# Side-chain choices in a minibinder for D-ribose pyranase

The target, D-ribose pyranase: MKKTKVINSDLSRVIATMGHFDKLSIGDAGMPVPSSTEKIDLAVDNGIPSFMQVLNNVLEELEVQRIYLAEEIKVQNPKMLTAIKKRLPDTPITFIPHEEMKKDLADCKAFVRTGEMTPYSNILLESGVTF

The starting minibinder, 94 residues long: QSAAEMRRKARSVIALLEEQVVNGHAHIPEYRADRVEVRARLEEAKARGGGGEGEAEIARLEARIQLLTQLIPETHVFIAETRAEIAEVKRLFF

In silico complex, binder last:
Amino acid sequence: MKKTKVINSDLSRVIATMGHFDKLSIGDAGMPVPSSTEKIDLAVDNGIPSFMQVLNNVLEELEVQRIYLAEEIKVQNPKMLTAIKKRLPDTPITFIPHEEMKKDLADCKAFVRTGEMTPYSNILLESGVTF
Amino acid sequence: QSAAEMRRKARSVIALLEEQVVNGHAHIPEYRADRVEVRARLEEAKARGGGGEGEAEIARLEARIQLLTQLIPETHVFIAETRAEIAEVKRLFF
């Protein structure tokens, strides 16, 4: 398939079904995921694929109006926070406690598991509209 | 779980990583073109002169130029790192 920005078929399907305000989550290899939430497991080895590689892939197809990050990322993974802000410089960020983020996974359409090994590398992407 | 299943997963991830290399290469000229356009808008804003709203516009345009300037070399590094990971996945599973 030539110009599909998102190659994984499960991920493409989920993005295609998302409406305004629906959420997609992407996170590290160790993030606990509620049994009710579809898990799209891309991890093939420690660190592979990275969080940013998967996020960049998703952002080519998904219009995002807001992101949610764990409060803890600010102190415990500032390099990842900086990378996310550079990729999404105009997108509002809502910080929430990591424990609240874990509960909010139940409301996401899916959780995309990466091979990422650095702490608090988890994001909820809230879908916007396109015109 | 089986070696065949892991190779199928590895092929899917390689395809994702290869798409990221393609996207990175496409983004670099887009960042350069955007920077040229933003520089032109900055010159026009400076010619209109200051005032609170004019100064805010100038600052925003300057910040945008700075961001685009940083993204170009960072995208080159990302491409190189992603290519190295593709090679590593191939070595591990194929």

The site combines a largely nonpolar target loop (Leu42, Val44, Ile48, Pro49) with a polar helix face (Gln53, Asn56, Asn57, Glu60), flanked by target Asp41 and Lys86. Two binder helices lie across it. Below, target residues are labelled as such, and all others belong to the binder. Every structure and binding outcome here is a computational estimate, and none has been measured.

## Contacts along both binder helices

For Val13Ile/Asn23Lys, predicted binding moves sharply downward from the starting design. In the first helix, Val13 nestles against target Leu42, Val44 and Pro49, while Asn23 rests on target Glu60. The mutant cannot be placed reliably on the target. Isoleucine may crowd the loop, but its effect cannot be separated from the lysine's.

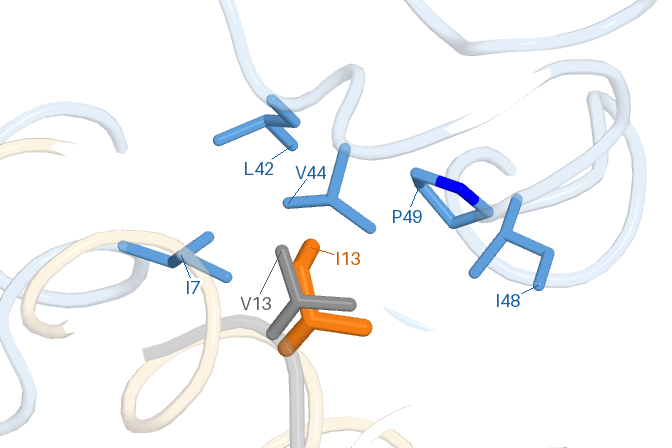
Val13Ile near target Leu42, Val44 and Pro49, with the old side chain gray, the new one orange and target residues blue. Here and below, any dashes link polar atoms that lie close in one sampled model; some don't hold up in repeat predictions, and the text doesn't count them.

The binding outlook for Glu74Gln/Glu85Tyr is predicted to be strongly negative. In the second helix, Glu74 forms a salt bridge with target Lys86, and Glu85 hydrogen-bonds to target Gln53. No dependable bound arrangement emerges for the mutant. The lost charge at 74, the bulky ring at 85, or both could be responsible.

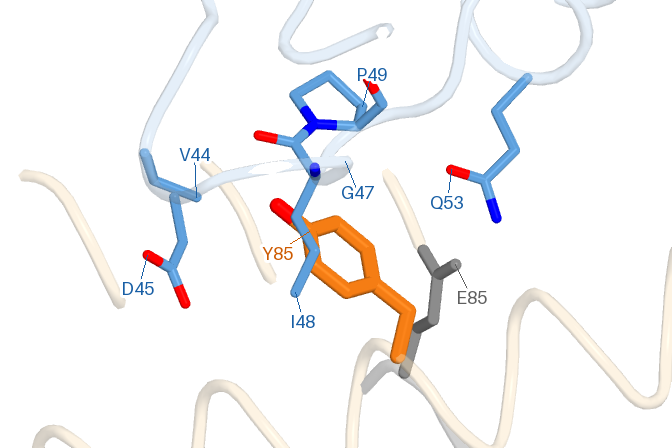
Glu85Tyr, overlaid on the starting design's pose, near target Ile48, Pro49 and Gln53.

Mutant Lys9Gly has greatly diminished predicted binding. Lys9 lies along target residues Asp41 to Val44, pairing with the aspartate and hydrogen-bonding to the backbone of target Ala43. Glycine has no side chain to do this and also tends to loosen helices, which may explain why the mutant's placement is uncertain.

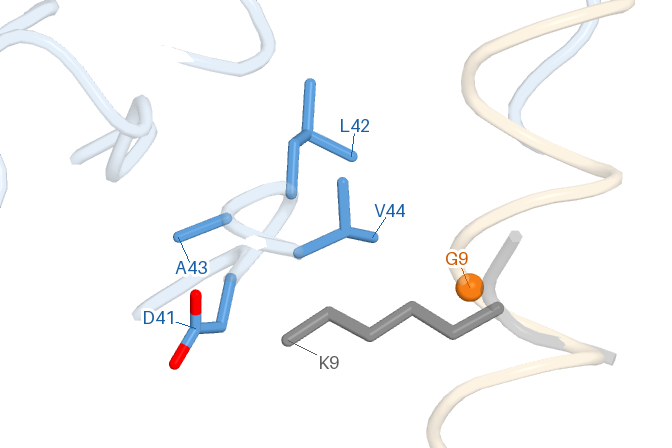
Lys9Gly beside target Asp41, Leu42, Ala43 and Val44.

Modelling estimates that Leu17Pro diminishes binding severely. Leu17 leans on target Gln53, whereas the mutant has no convincing docked position. Proline lacks the backbone hydrogen that helical bonding requires, so it probably disturbs the first helix beyond this one contact.

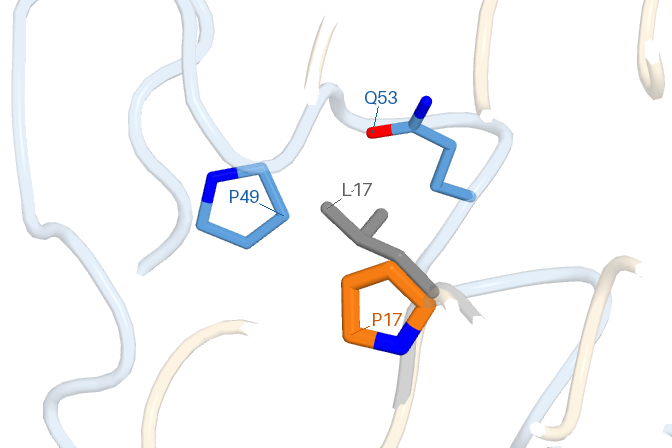
Leu17Pro, overlaid on the starting design's pose, near target Pro49 and Gln53.

Binding under Glu74Ser is predicted to be impaired. The short, neutral serine only grazes target Lys86, and the salt bridge disappears. Leu71 now touches that lysine, but nonpolar contact seems an incomplete substitute for a charge pair. The starting sequence remains the best design so far.

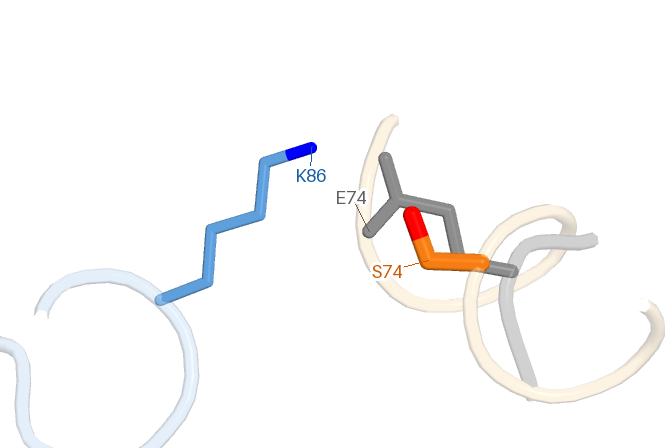
Glu74Ser opposite target Lys86.

## The second helix against the polar face

The next mutant modelled is Phe78Tyr, and it appears to enhance binding greatly. Both rings rest on target Gln53, but tyrosine adds a hydrogen bond to target Asn56. Its hydroxyl plausibly suits this amide-rich surface by supplying a polar partner without sacrificing packing. Elsewhere, Lys9 gains a hydrogen bond to the backbone of target Asp41, Leu16 meets target Gln53, and Glu85 meets target Ile48. This becomes the best design so far.

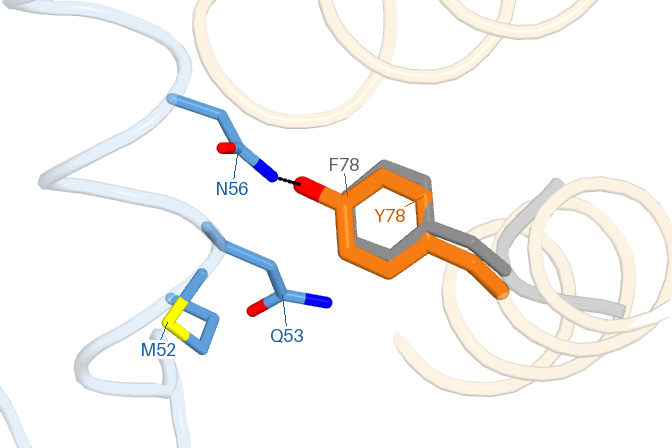
Phe78Tyr beside target Met52, Gln53 and Asn56.

With Leu67Ile/Tyr78Glu, predicted binding falls steeply. Leu67 had covered target Lys86 and Pro89, and Tyr78 had engaged target Gln53 and Asn56, but neither replacement keeps a lasting contact. Gln20 also leaves target Asn56 and Asn57, and Lys9 loses its bond to the backbone of target Asp41. The disruption thus reaches both helices, although each mutation's share is unknown.

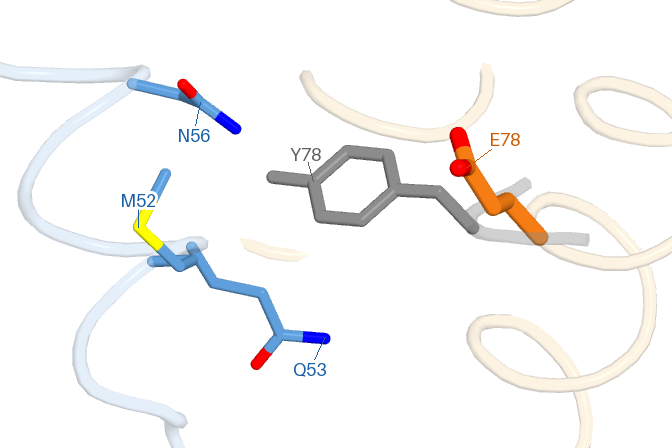
Tyr78Glu beside target Met52, Gln53 and Asn56.

## The loop and the rim of the site

The computed outlook for Lys9Arg/Glu88Arg is neutral. Arg9 keeps the salt bridge to target Asp41 and both backbone hydrogen bonds, but sits near the like charge of target Arg113. Arg88 replaces an acid close to target Asp45 with a salt-bridging partner and touches target Ile48. A gain and a cost may cancel, or both may be small. Neither mutation is kept.

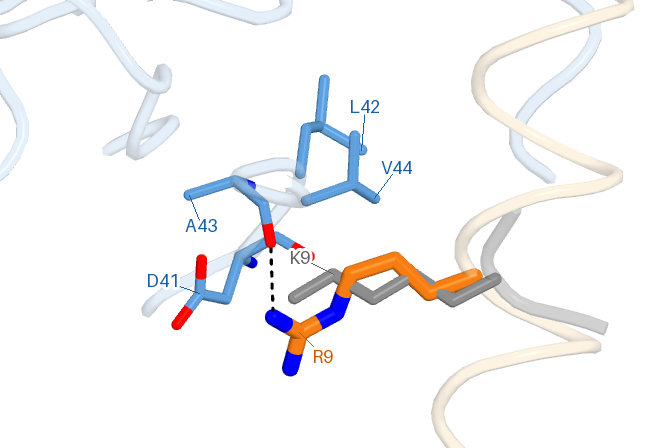
Lys9Arg beside target Asp41, Leu42, Ala43 and Val44.

Mutant Ala15Ser is expected to preserve binding. In the best design so far, Ala15 has no persistent target contact, while serine touches target Ile7. A small polar group presumably gains little against a hydrocarbon side chain, and alanine stays.

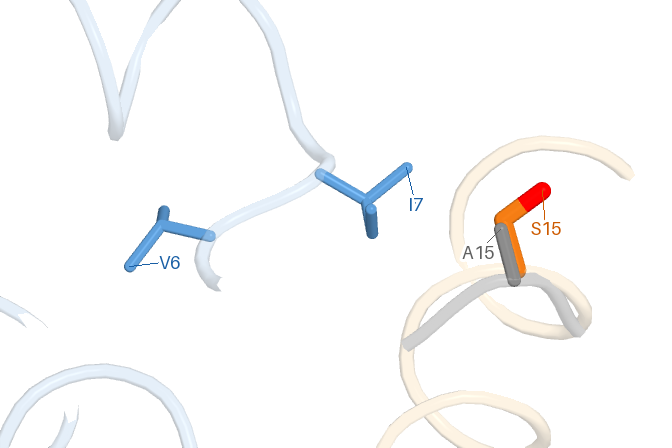
Ala15Ser near target Val6 and Ile7.

Modelling estimates that Val22Tyr leaves binding essentially unchanged. Neither residue holds a contact with the target, so the larger ring apparently has nothing to work against. Valine is retained.

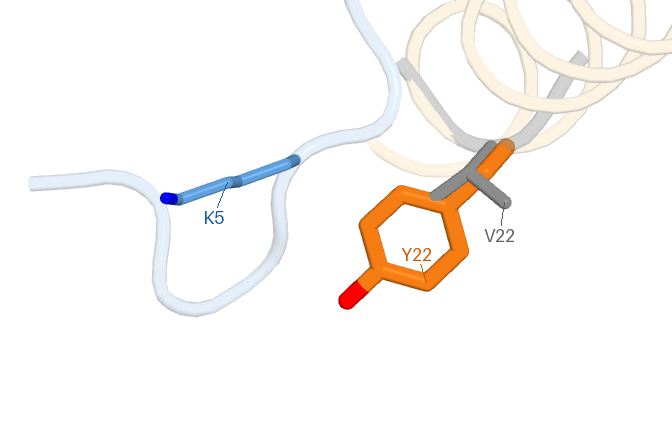
Val22Tyr shown with target Lys5.

## The middle of the first helix and its neighbours

Binding under Gln20Tyr is predicted to be impaired. Gln20 lies against target Asn56 and Asn57, whereas tyrosine lies against target Gln53 and Asn56. Leu16 gains contact with target Val54, but Tyr78 loses both its packing and its hydrogen bond, and Gln70 loses a hydrogen bond to target Lys86. The new ring seems to compete for the surface that Tyr78 already uses.

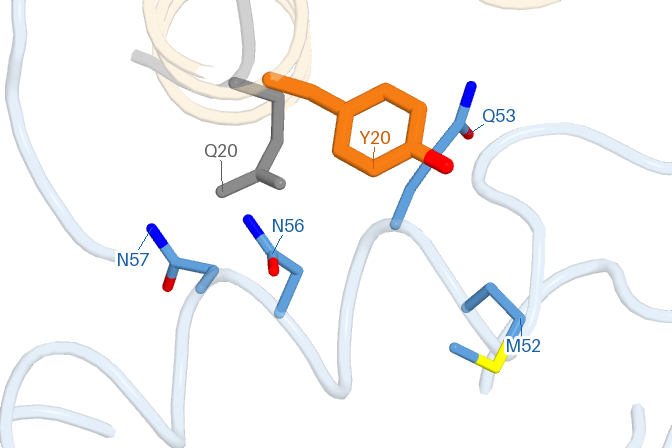
Gln20Tyr beside target Gln53, Asn56 and Asn57.

Modelled next is Glu19Gln/Tyr78Phe, which appears to weaken binding. Residue 19 shifts from target Lys5 to target Ile7, and Leu16 parts from target Gln53. Phe78 still rests on that glutamine but cannot hydrogen-bond to target Asn56. Given the earlier result for Phe78Tyr alone, the missing hydroxyl is the likelier cause.

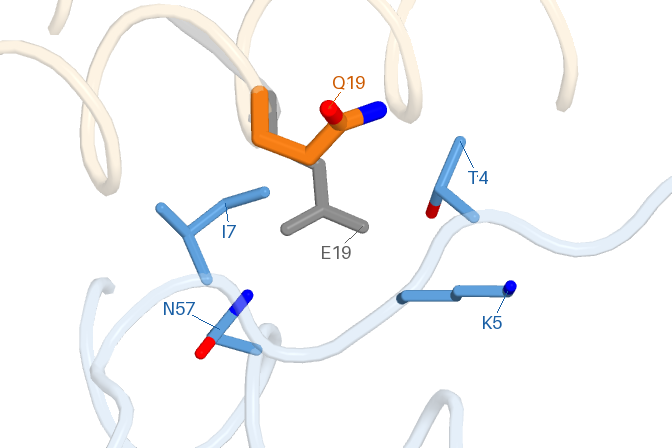
Glu19Gln near target Lys5, Ile7 and Asn57.

For Leu16Phe, the predicted direction of binding is steeply downward. Leucine fits against target Gln53 and Asn57, and phenylalanine reaches target Val54 as well. However, Val13 loses target Pro49, and Gln20 loses target Asn56. The larger ring may prop the helix away from the surface, so that a local gain in contact costs its neighbours their fit.

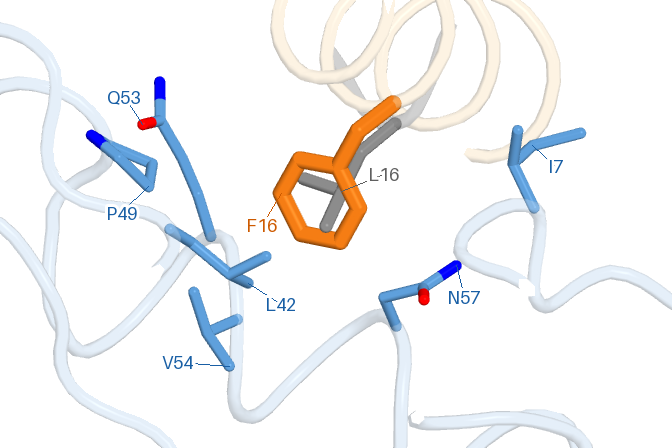
Leu16Phe among target Gln53, Val54 and Asn57.

The computed outlook for Glu19Gln/Gln70Glu is positive. In the second helix, Glu70 turns a hydrogen bond with target Lys86 into a salt bridge. Residue 19 again moves from target Lys5 to target Ile7, Gln20 gains a hydrogen bond to the backbone of target Asn57, and Leu16 loses target Gln53. The new charge pair is an attractive explanation, but neither mutation is tested alone. Both join Tyr78 in the best design so far.

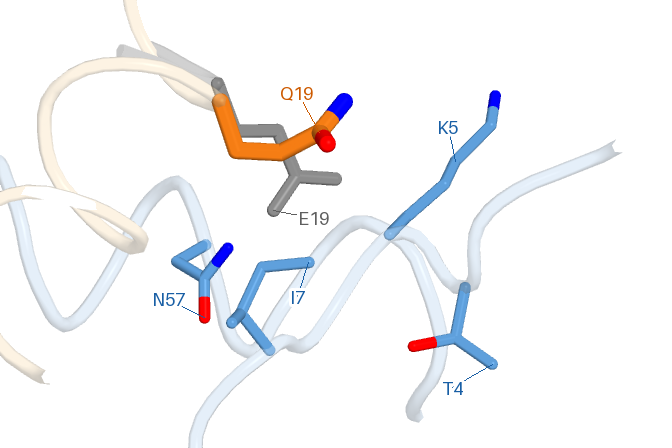
Glu19Gln shown with target Thr4, Lys5, Ile7 and Asn57.

## The end of the second helix

Binding under Glu85Ser is predicted to improve. Serine keeps the glutamate's contact with target Ile48 and its hydrogen bond to target Gln53, while Tyr78 now also presses against target Asn56. A small neutral group may provide the same bond at a lower cost in shedding water, or let the helix settle closer. The mutation is carried forward.

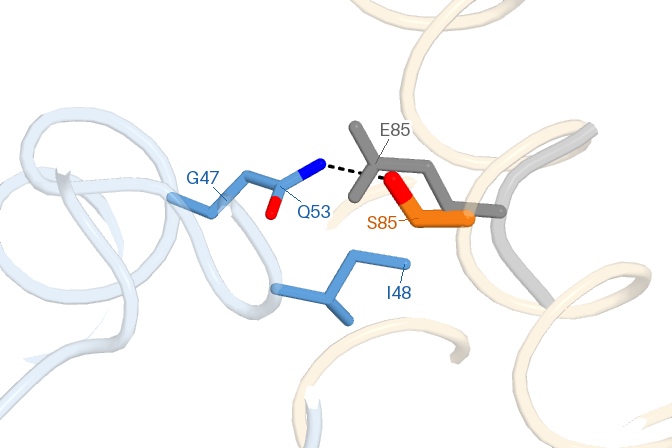
Glu85Ser beside target Gly47, Ile48 and Gln53.

When Leu92Ala is modelled, it appears to leave binding about the same. Leucine rests on target Asp45, which alanine scarcely reaches. A nonpolar contact with a charged loop residue probably contributes little, and the design keeps Leu92.

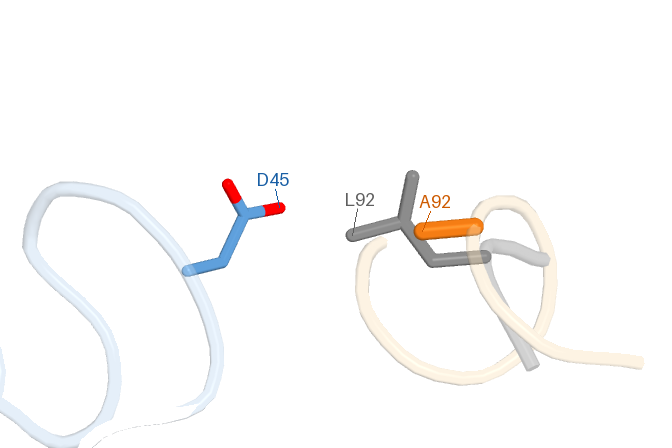
Leu92Ala near target Asp45.

## The whole interface

The best design overall carries Glu19Gln/Gln70Glu/Phe78Tyr/Glu85Ser. Its interface is modelled with confidence, and its predicted binding is far better than that of the starting design.

Its sequence: QSAAEMRRKARSVIALLEQQVVNGHAHIPEYRADRVEVRARLEEAKARGGGGEGEAEIARLEARIQLLTELIPETHVYIAETRASIAEVKRLFF

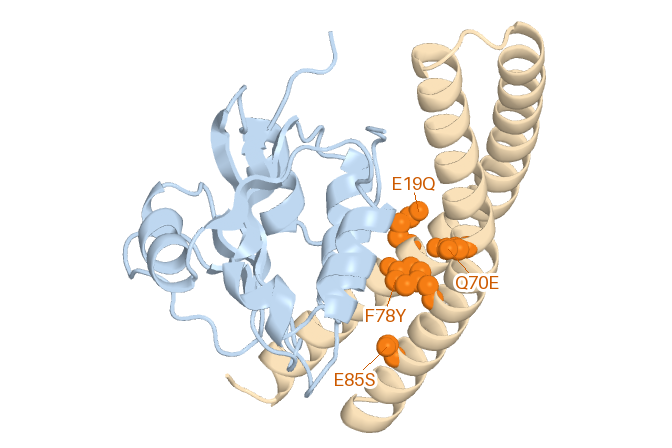
The final complex, with the target pale blue, the binder pale orange and the side chains that differ from the start as orange spheres.

On the first helix, the predictions favor a long, positive side chain at position 9 to reach target Asp41 and the adjacent backbone. Lysine serves, and arginine is tolerated alongside Glu88Arg. They also favor moderately sized nonpolar residues, with Val13 on the target loop and Leu16 and Leu17 on the target helix, followed by glutamine at 20 to meet target Asn56 and Asn57.

On the second helix, they favor tyrosine at 78, offering a ring to target Gln53 and a hydroxyl to target Asn56, and a small hydrogen-bonding residue at 85. Acids at 70 and 74 suit target Lys86, with more direct evidence for 74. Positions 15, 22 and 92 are indifferent to the substitutions tried.

The predictions argue against glycine at 9, proline at 17, loss of the charge at 74, and aromatic rings at 16 or 20, where added bulk appears to displace contacts that other residues already make.